Scientist: The target is a Clostridium phage tail assembly chaperone, TAC: MNIGKVQEYKIEIGEEILTFRFDFEALCKFEDKYDNSLEIVNEYLQQKKQYSNLIKILSCCCVEKDLTEEELKKAISLDFPTIKLLDVIGYQMLVGSLDLDKKDENKKETKSKKN

The starting binder is a nanobody, numbered sequentially along its chain: QVQLQESGGGLVQAGGSLKLSCTASGLVSSIRSMGWFRQIARKKREFVASILFPLGTTNYLDSVKGRFIISRDDAKNTLYLQMNSLKPEDTAVYYCAANDTVRLRFRAETIDYWGQGTQVTVSS

Folding the sequences together gives this model.
Amino acid sequence: MNIGKVQEYKIEIGEEILTFRFDFEALCKFEDKYDNSLEIVNEYLQQKKQYSNLIKILSCCCVEKDLTEEELKKAISLDFPTIKLLDVIGYQMLVGSLDLDKKDENKKETKSKKN
Amino acid sequence: QVQLQESGGGLVQAGGSLKLSCTASGLVSSIRSMGWFRQIARKKREFVASILFPLGTTNYLDSVKGRFIISRDDAKNTLYLQMNSLKPEDTAVYYCAANDTVRLRFRAETIDYWGQGTQVTVSS
């Protein structure tokens, strides 16, 4: 059962392997750090300012240490394929952790999600 | 905590085809990439093909492009390598490999899990 389950991703960034998950602790850090936290999440999910918003979200999701936006930008600024990979993972992590409605797509998949 | 089991190796004539399978068990939901390496005697394991699951992208060794096709069946937790137009130089032990760490590159030095290997022999 996925209720309350949080997806966790180990990601090689630079020479470090860092673990990211969007759990309740990350949510509280995110709300404490950004007054406009709801706007940041909504914009990211709508693919608005996705790189800027991705950095803000990921900075609150690292298990091993507190990251700053600057540390993340420095670690991933070298390589567009890495940025794209992190963007996809960020989206998957958020959707899974917030239990956003994949059930409608699964029910519609009896009709449509073959593409 | 991932186990990989290869099958489908064997002897085949040059120009023939063979399909390898690799079934994953254990914590399969943690797997982020899978692929194949091969080892020709007394040489390092050579990358053959990979799939990076979050992006769905595939990569191939240049010498096998157009001849080998990597694919997966998520329902069976199985990775495949369809090998066509086989040449004697494709003779090797083929290893299934998987990562539970998201990495951009699929490199032998950073593979998290290995299978036991399956022999492929291509006769002239």
């Amino acid at each position: 059962m996925n209720i309350g389950k949080v997806q966790e991703y180990k990601i090689e960034i630079g020479e470090e392997i860092l673990t990211f998950r969007f759990d309740f602790e990350a949510l509280c850090k995110f709300e404490d750090k950004y007054d406009n936290s709801l706007e940041i999440v909504n914009e990211y999910l709508q693919q608005k300012k996705q790189y800027s918003n991705l950095i803000k979200i990921l900075s609150c999701c690292c298990v091993e240490k507190d990251l700053t936006e600057e540390e993340l930008k420095k670690a991933i600024s070298l390589d567009f394929p890495t940025i794209k990979l992190l963007d996809v993972i960020g989206y998957q992590m958020l959707v899974g952790s917030l239990d956003l409605d994949k059930k409608d797509e699964n029910k519609k998949e009896t009709k449509s999600k073959k593409n | 905590q991932v186990q990989l089991q290869e099958s489908g190796g064997g002897l085949v004539q040059a120009g023939g085809s063979l399909k390898l399978s690799c079934t994953a068990s254990g914590l399969v939901s943690s797997i982020r990439s899978m692929g194949w390496f091969r080892q020709i005697a007394r040489k390092k394991r050579e990358f053959v093909a990979s799939i990076l699951f979050p992006l769905g992208t595939t990569n191939y060794l240049d010498s096998v492009k157009g001849r080998f096709i990597i694919s997966r069946d998520d329902a069976k937790n199985t990775l495949y390598l369809q090998m066509n137009s086989l040449k004697p130089e494709d003779t090797a032990v083929y290893y299934c490999a998987a990562n539970d760490t998201v990495r951009l590159r699929f490199r032998a030095e950073t593979i998290d899990y290995w299978g036991q290997g399956t022999q492929v022999t291509v006769s002239s």

Where do they meet?

Colleague: In the model, the binder's CDR3 pairs with a target strand at Lys10 and Glu12, while CDR2 covers a helical patch around the target's Leu85, Val88 and Ile89. Every structure and binding outcome here is computed, not measured. Edits are always in the binder, and each variant is compared with the reference, the best design so far.

Scientist: Take p.Pro54Ala + p.Leu55Phe + p.Asp100Phe. Pro54 touches the target's Leu85 and Ile89, Leu55 its Lys84, Leu85 and Val88, and Asp100 forms a salt bridge with its Lys10. Does affinity improve?

Colleague: No, predicted affinity drops sharply, and no reliable pose emerges. Reshaping the helix contacts while removing a charge pair may be too disruptive.

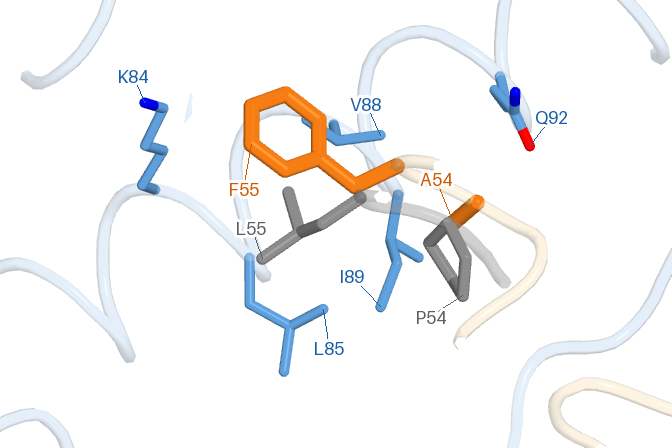
Edits p.Pro54Ala + p.Leu55Phe near the target's Leu85 and Val88, with old side chains gray, new ones orange and target residues blue. Throughout, dashed lines are the polar contacts of just the one model drawn; the text follows the consensus of the predictions, so the two can differ.

Scientist: I'm worried p.Leu52Phe + p.Leu55Tyr + p.Arg103Lys might wreck binding. Both leucines touch the target's Leu85, and Arg103 pairs with its Glu12. Should I be?

Colleague: Yes, binding is predicted to worsen greatly, with no dependable placement. The rings might crowd the helix, or lysine might pair less well.

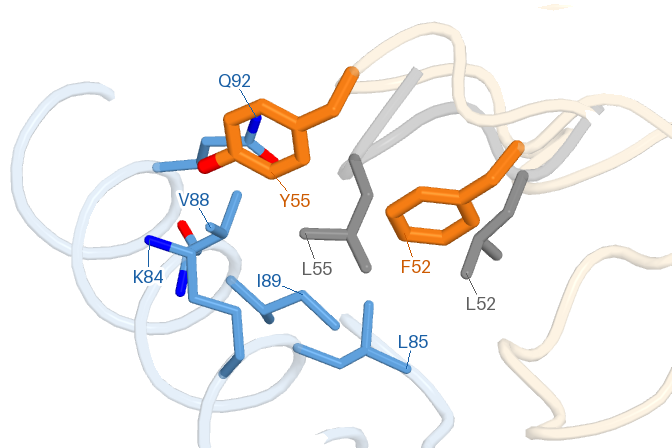
Edits p.Leu52Phe + p.Leu55Tyr, laid onto the reference pose, near the target's Leu85 and Val88.

Scientist: Arg32 meets the target's Tyr9 and hydrogen-bonds to its Glu8 backbone, Thr101 touches its Lys10, Ile11 and Ile17, and Leu104 its Pro81. Would p.Arg32Phe + p.Thr101Met + p.Leu104Arg improve on the reference?

Colleague: No, a large predicted setback. The pose is too uncertain to show which edit is responsible.

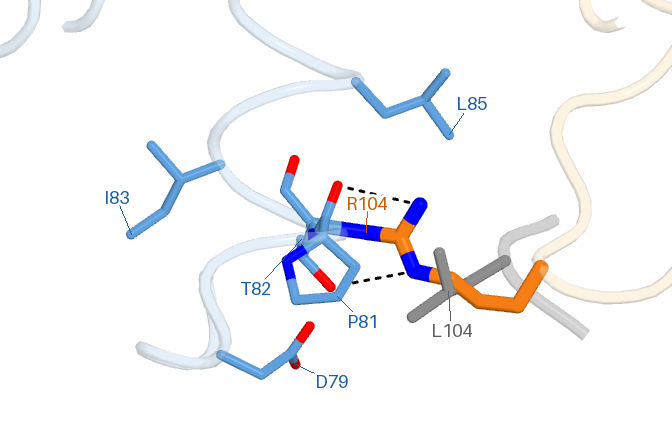
Edit p.Leu104Arg near the target's Asp79, Pro81 and Thr82.

Scientist: Val102 makes backbone hydrogen bonds with the target's Lys10 and Glu12 and touches its Ile11, Leu85 and Ile89. With Arg32 still at the target's Glu8 and Tyr9, which way does p.Arg32Lys + p.Val102Ile push binding?

Colleague: Downward, in the prediction. Ile102 keeps valine's contacts and adds the target's Tyr9, but Lys32 loses the bond to Glu8. That bond may matter in this reference, though the edits aren't separated.

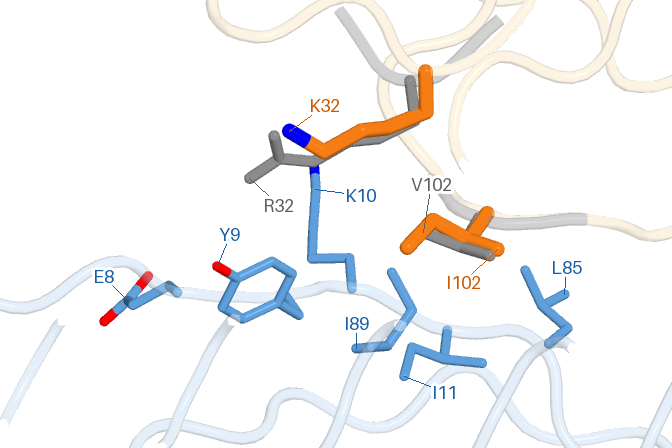
Edits p.Arg32Lys + p.Val102Ile near the target's Glu8, Tyr9 and Ile11.

Scientist: Can you tell me whether p.Leu55Val + p.Asp100Leu + p.Leu104Met improves affinity? Leu55 lies on the target helix, Asp100 pairs with the target's Lys10, and Leu104 touches its Pro81.

Colleague: No, predicted affinity drops. Val55 keeps the same partners and Met104 reaches the target's Pro81, Thr82 and Leu85, but Leu100 only grazes Lys10. Losing the salt bridge plausibly costs more than the packing repays.

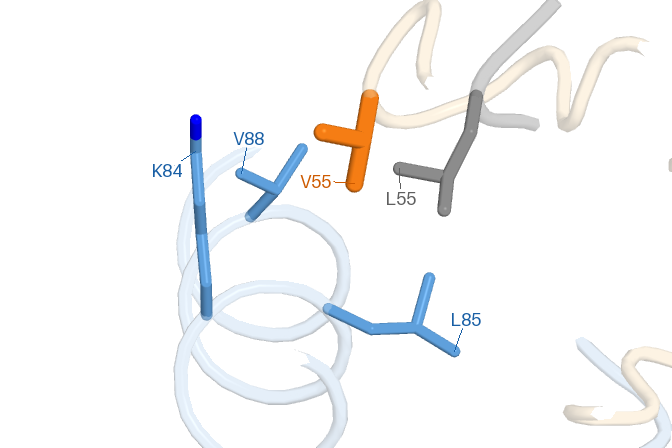
Edit p.Leu55Val beside the target's Lys84, Leu85 and Val88.

Scientist: Should I worry about p.Leu52Pro + p.Pro54Ala? Both old residues rest on the target's Leu85, and Pro54 also on its Ile89.

Colleague: Yes, binding is predicted to worsen. Pro52 makes no lasting contact, Ala54 just brushes the target's Val88 and Gln92, and the binder's Leu55 leaves Leu85. CDR2 probably covers too little of the hydrophobic patch.

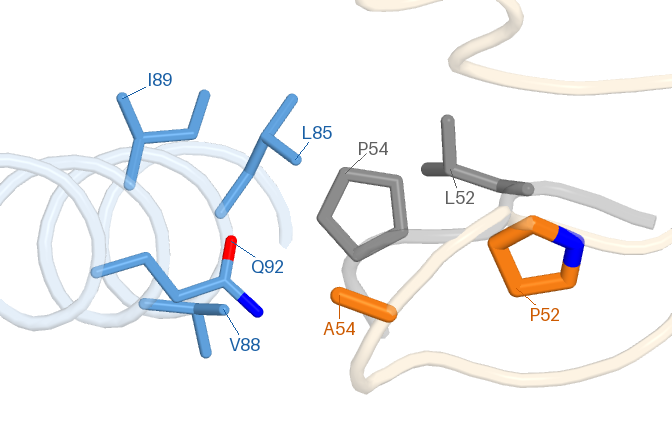
Edits p.Leu52Pro + p.Pro54Ala near the target's Leu85, Val88 and Gln92.

Scientist: Pro54, Leu55 and Val102 all touch the target's Leu85. Would swapping the reference for p.Pro54Asn + p.Leu55Met + p.Val102Leu help?

Colleague: No, a major computed setback, without a trustworthy pose. Polar asparagine may suit that greasy surface poorly, but its neighbors change too.

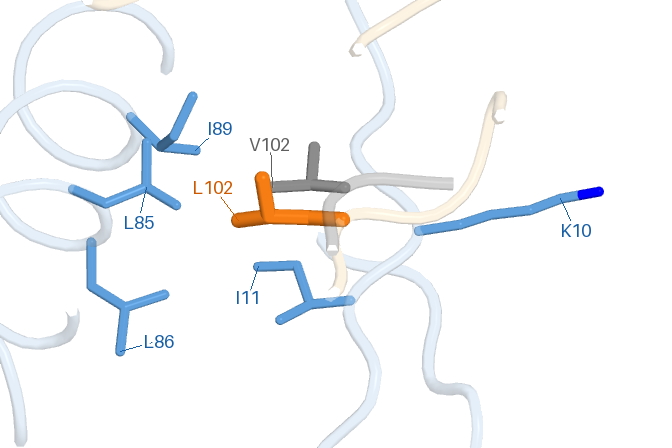
Edit p.Val102Leu near the target's Ile11, Leu85 and Ile89.

Scientist: Where does p.Arg32Ile + p.Leu55Val + p.Arg103Lys push binding? The arginines hold the target's Glu8 backbone and Glu12, and Leu55 sits on its helix.

Colleague: Far downward, by prediction, with no convincing pose. Val55 keeps its contacts in another variant, so I suspect losing the arginines along the strand.

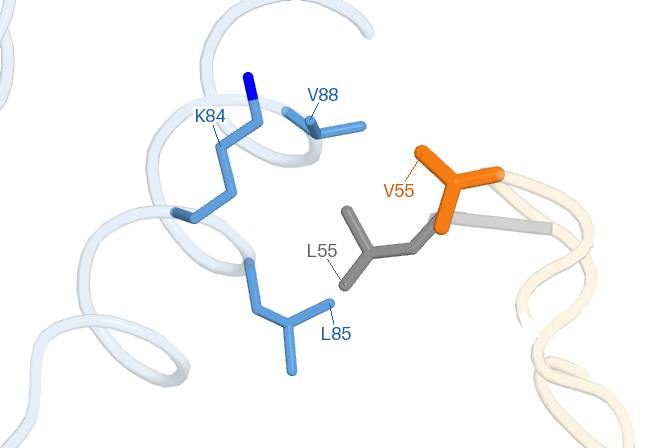
Edit p.Leu55Val, laid onto the reference pose, beside the target's Lys84, Leu85 and Val88.

Scientist: Does p.Pro54Ile + p.Ala108Glu improve affinity? Pro54 touches the target's Leu85 and Ile89, while Ala108 has no regular partner.

Colleague: Yes, predicted affinity improves, and this becomes the reference. Ile54 reaches the target's Tyr9, Val88, Ile89 and Gln92, though the binder's Thr101 loses Ile17. Glu108 has no stable contact, so broader hydrophobic coverage by isoleucine is the likelier cause, although it isn't isolated.

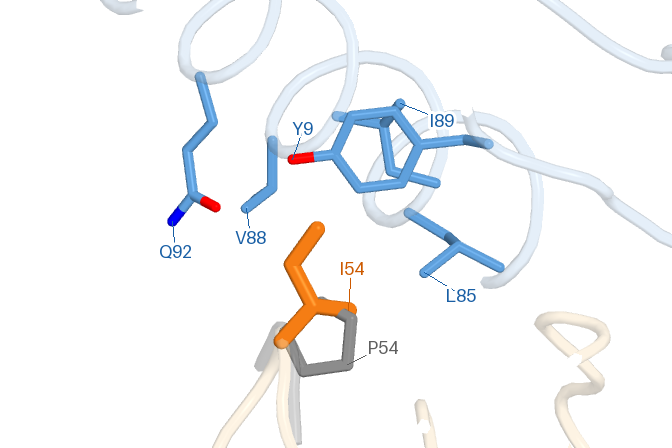
Edit p.Pro54Ile near the target's Tyr9, Val88, Ile89 and Gln92.

Scientist: Might p.Thr101Val + p.Val102Tyr + p.Leu104Ser wreck binding? Thr101 touches the target's Lys10 and Ile11, Val102 spans strand and helix, and Leu104 now meets the target's Pro81, Thr82 and Leu85.

Colleague: No, the model says it should enhance it, and all these edits carry forward. Val101 adds the target's Glu12 and Ile17. Tyr102 keeps the backbone bonds and adds packing against Tyr9 and Lys10, while Ser104 hydrogen-bonds to Thr82. The binder's Arg105 gains a salt bridge with the target's Asp79. Together these seem to outweigh the binder's Arg32 leaving Glu8 and Tyr9, and its Leu55 leaving Leu85.

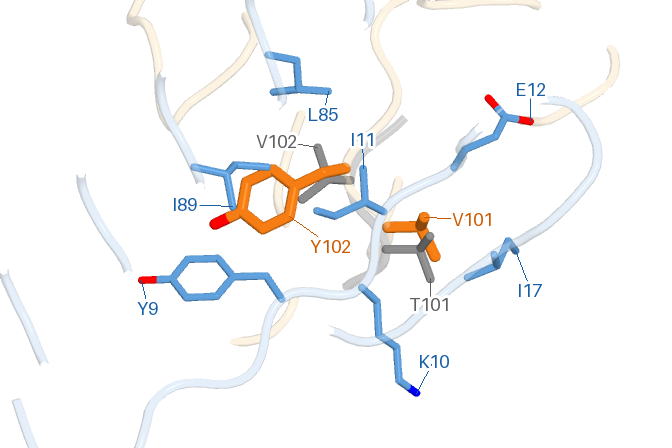
Edits p.Thr101Val + p.Val102Tyr near the target's Tyr9, Ile11 and Ile17.

Scientist: Val101 and Tyr102 line the target strand, and Arg105 meets the target's Asp79 and Pro81. Would p.Val101Thr + p.Tyr102Val + p.Arg105Gly improve on the reference?

Colleague: No, a large predicted setback. The binder's Arg32 and Leu55 recover their old contacts, but Val102 gives up the extra strand packing, Gly105 has no partner, and Ser104 loses the target's Pro81 and Thr82. That suggests the CDR3 contacts are worth more.

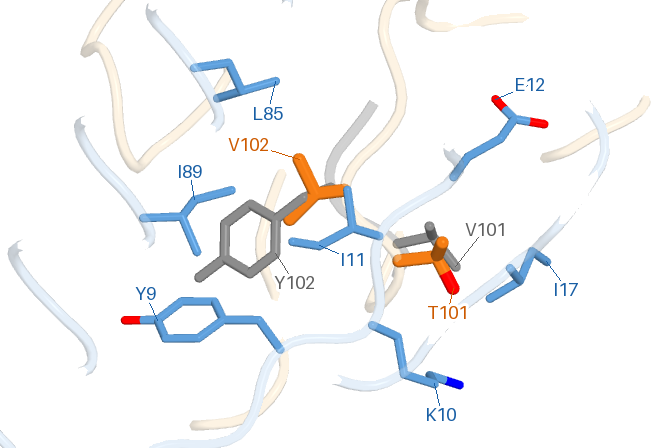
Edits p.Val101Thr + p.Tyr102Val near the target's Tyr9, Ile11 and Ile17.

Scientist: Arg32 now only skims the target's Gln7, Ile54 touches its Val88, Ile89 and Gln92, and Arg105 pairs with its Asp79. In which direction does p.Arg32Lys + p.Ile54Leu + p.Arg105Leu push binding?

Colleague: Steeply downward, as modelled. Lys32 has no consistent contact, Leu54 loses the target's Gln92, and Leu105 keeps Pro81 but cannot pair with Asp79. The missing salt bridge is my main suspect.

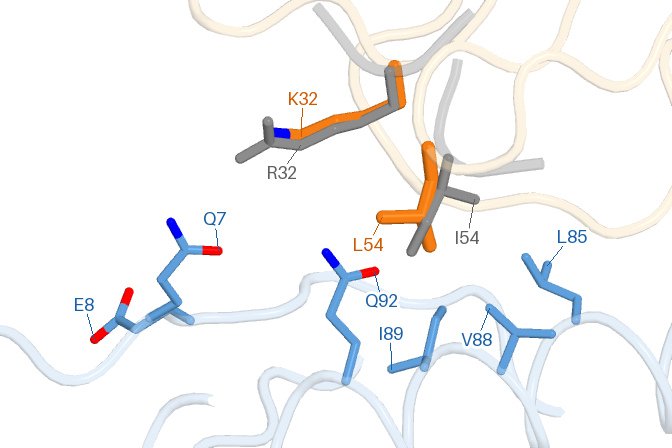
Edits p.Arg32Lys + p.Ile54Leu near the target's Gln7, Val88 and Ile89.

Scientist: Tyr102 packs against both strand and helix, and Arg103 pairs with the target's Glu12. Does p.Tyr102Asn + p.Arg103Lys improve affinity?

Colleague: No, predicted affinity falls a long way. Asn102 keeps the backbone bonds and adds a bond to the target's Lys10 backbone, but loses Tyr9. Lys103 touches Glu12 without a salt bridge, and the binder's Ile54 loses Ile89. Keeping the backbone pairing and the positive charge is apparently not enough.

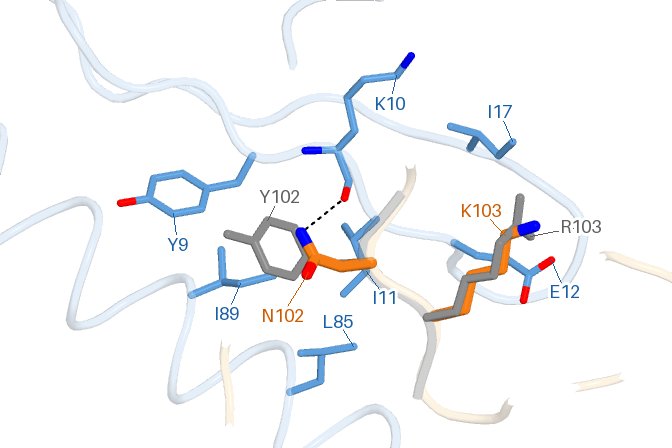
Edits p.Tyr102Asn + p.Arg103Lys near the target's Tyr9, Lys10 and Glu12.

Scientist: Is p.Tyr102Leu + p.Ser104Tyr + p.Arg105Phe cause for worry? Tyr102 reaches from the target's Tyr9 to its Ile89, Ser104 bonds to its Thr82, and Arg105 to its Asp79.

Colleague: Yes, binding is predicted to worsen. Leu102 packs only against the target's Ile11 and Leu85. Both new rings touch Pro81, and Tyr104 also Leu85, but the bonds to Thr82 and Asp79 vanish. The binder's Arg32 returns to Glu8 and Tyr9, and its Ile54 to Tyr9, seemingly without making up the loss.

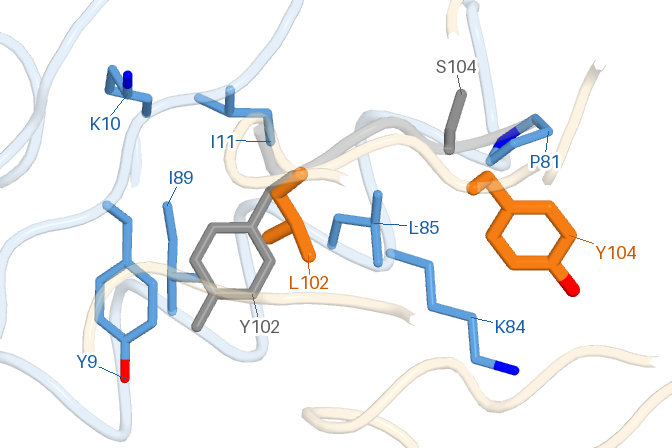
Edits p.Tyr102Leu + p.Ser104Tyr near the target's Ile11, Pro81 and Leu85.

Scientist: Leu55 touches the target's Val88, Val101 its Lys10, Ile11, Glu12 and Ile17, and Arg103 pairs with Glu12. Would p.Leu55Met + p.Val101Pro + p.Arg103Lys make a better reference?

Colleague: No, a severe predicted setback. Met55 keeps Val88, but Pro101 loses Glu12 and Lys103 again forms no salt bridge. The binder's Asp100 pairs with the target's Lys10, while its Tyr102 loses packing there. Proline may also strain the strand pairing, although the backbone bonds persist.

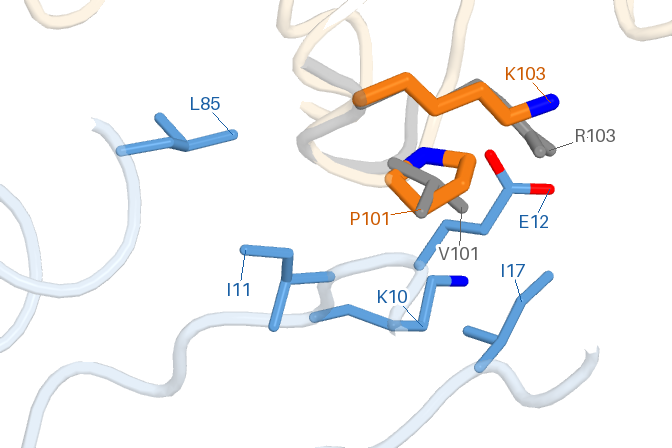
Edits p.Val101Pro + p.Arg103Lys near the target's Lys10, Glu12 and Ile17.

Scientist: Ser30 has no regular partner, Arg32 skims the target's Gln7, and Leu52 grazes its Leu85. Which way does p.Ser30Glu + p.Arg32Lys + p.Leu52Asn push binding?

Colleague: Upward, in the prediction, so this becomes the reference. None of the new residues holds a lasting contact. The binder's Leu55 regains the target's Leu85, while its Ile54 loses Gln92. The contacts don't really explain the gain.

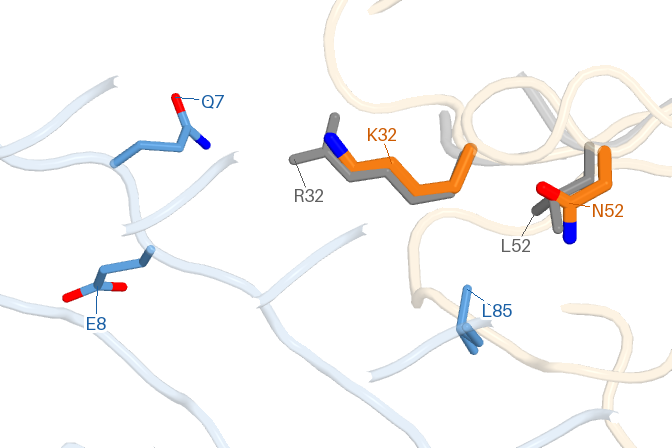
Edits p.Arg32Lys + p.Leu52Asn near the target's Gln7, Glu8 and Leu85.

Scientist: Tyr102 spans strand and helix, Ser104 bonds to the target's Thr82, and Arg105 to its Asp79. Does p.Tyr102Arg + p.Ser104Gly + p.Arg105Gln improve affinity?

Colleague: No, predicted affinity drops heavily, leaving no credible pose. Putting a charge among hydrophobic residues while removing those polar anchors probably unsettles CDR3.

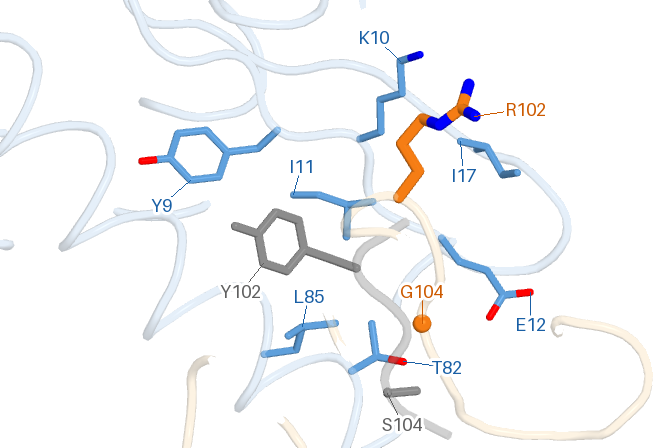
Edits p.Tyr102Arg + p.Ser104Gly, laid onto the reference pose, near the target's Ile11, Thr82 and Leu85.

Scientist: Which design is best overall?

Colleague: The current reference, carrying p.Ser30Glu + p.Arg32Lys + p.Leu52Asn + p.Pro54Ile + p.Thr101Val + p.Val102Tyr + p.Leu104Ser + p.Ala108Glu. Its predicted binding is far better than the start's, with a confidently modelled interface: QVQLQESGGGLVQAGGSLKLSCTASGLVSEIKSMGWFRQIARKKREFVASINFILGTTNYLDSVKGRFIISRDDAKNTLYLQMNSLKPEDTAVYYCAANDVYRSRFREETIDYWGQGTQVTVSS

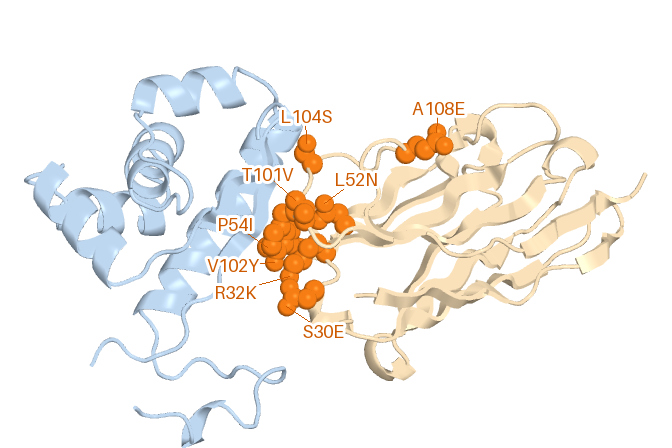
The whole final complex, target pale blue and binder pale orange, with side chains that differ from the start as orange spheres.

Scientist: So what does this target want from a binder?

Colleague: The predictions favor hydrophobic coverage flanked by polar anchors. The binder's Ile54 and Leu55 cover the target helix around Val88. Its Val101 lies on the target's Ile11 and Ile17, while its Tyr102 pairs backbone with the strand and stretches a large ring between the target's Tyr9, Leu85 and Ile89. The anchors are binder Arg103 to target Glu12, Ser104 to Thr82, and Arg105 to Asp79.

They disfavor lysine at binder position 103, losing arginine at 105, smaller or charged replacements for Tyr102, and alanine at 54 or rings at 55. Every edit comes with others, so these are inferences about combinations, and context matters: Lys32 appears in both weaker and stronger predicted binders.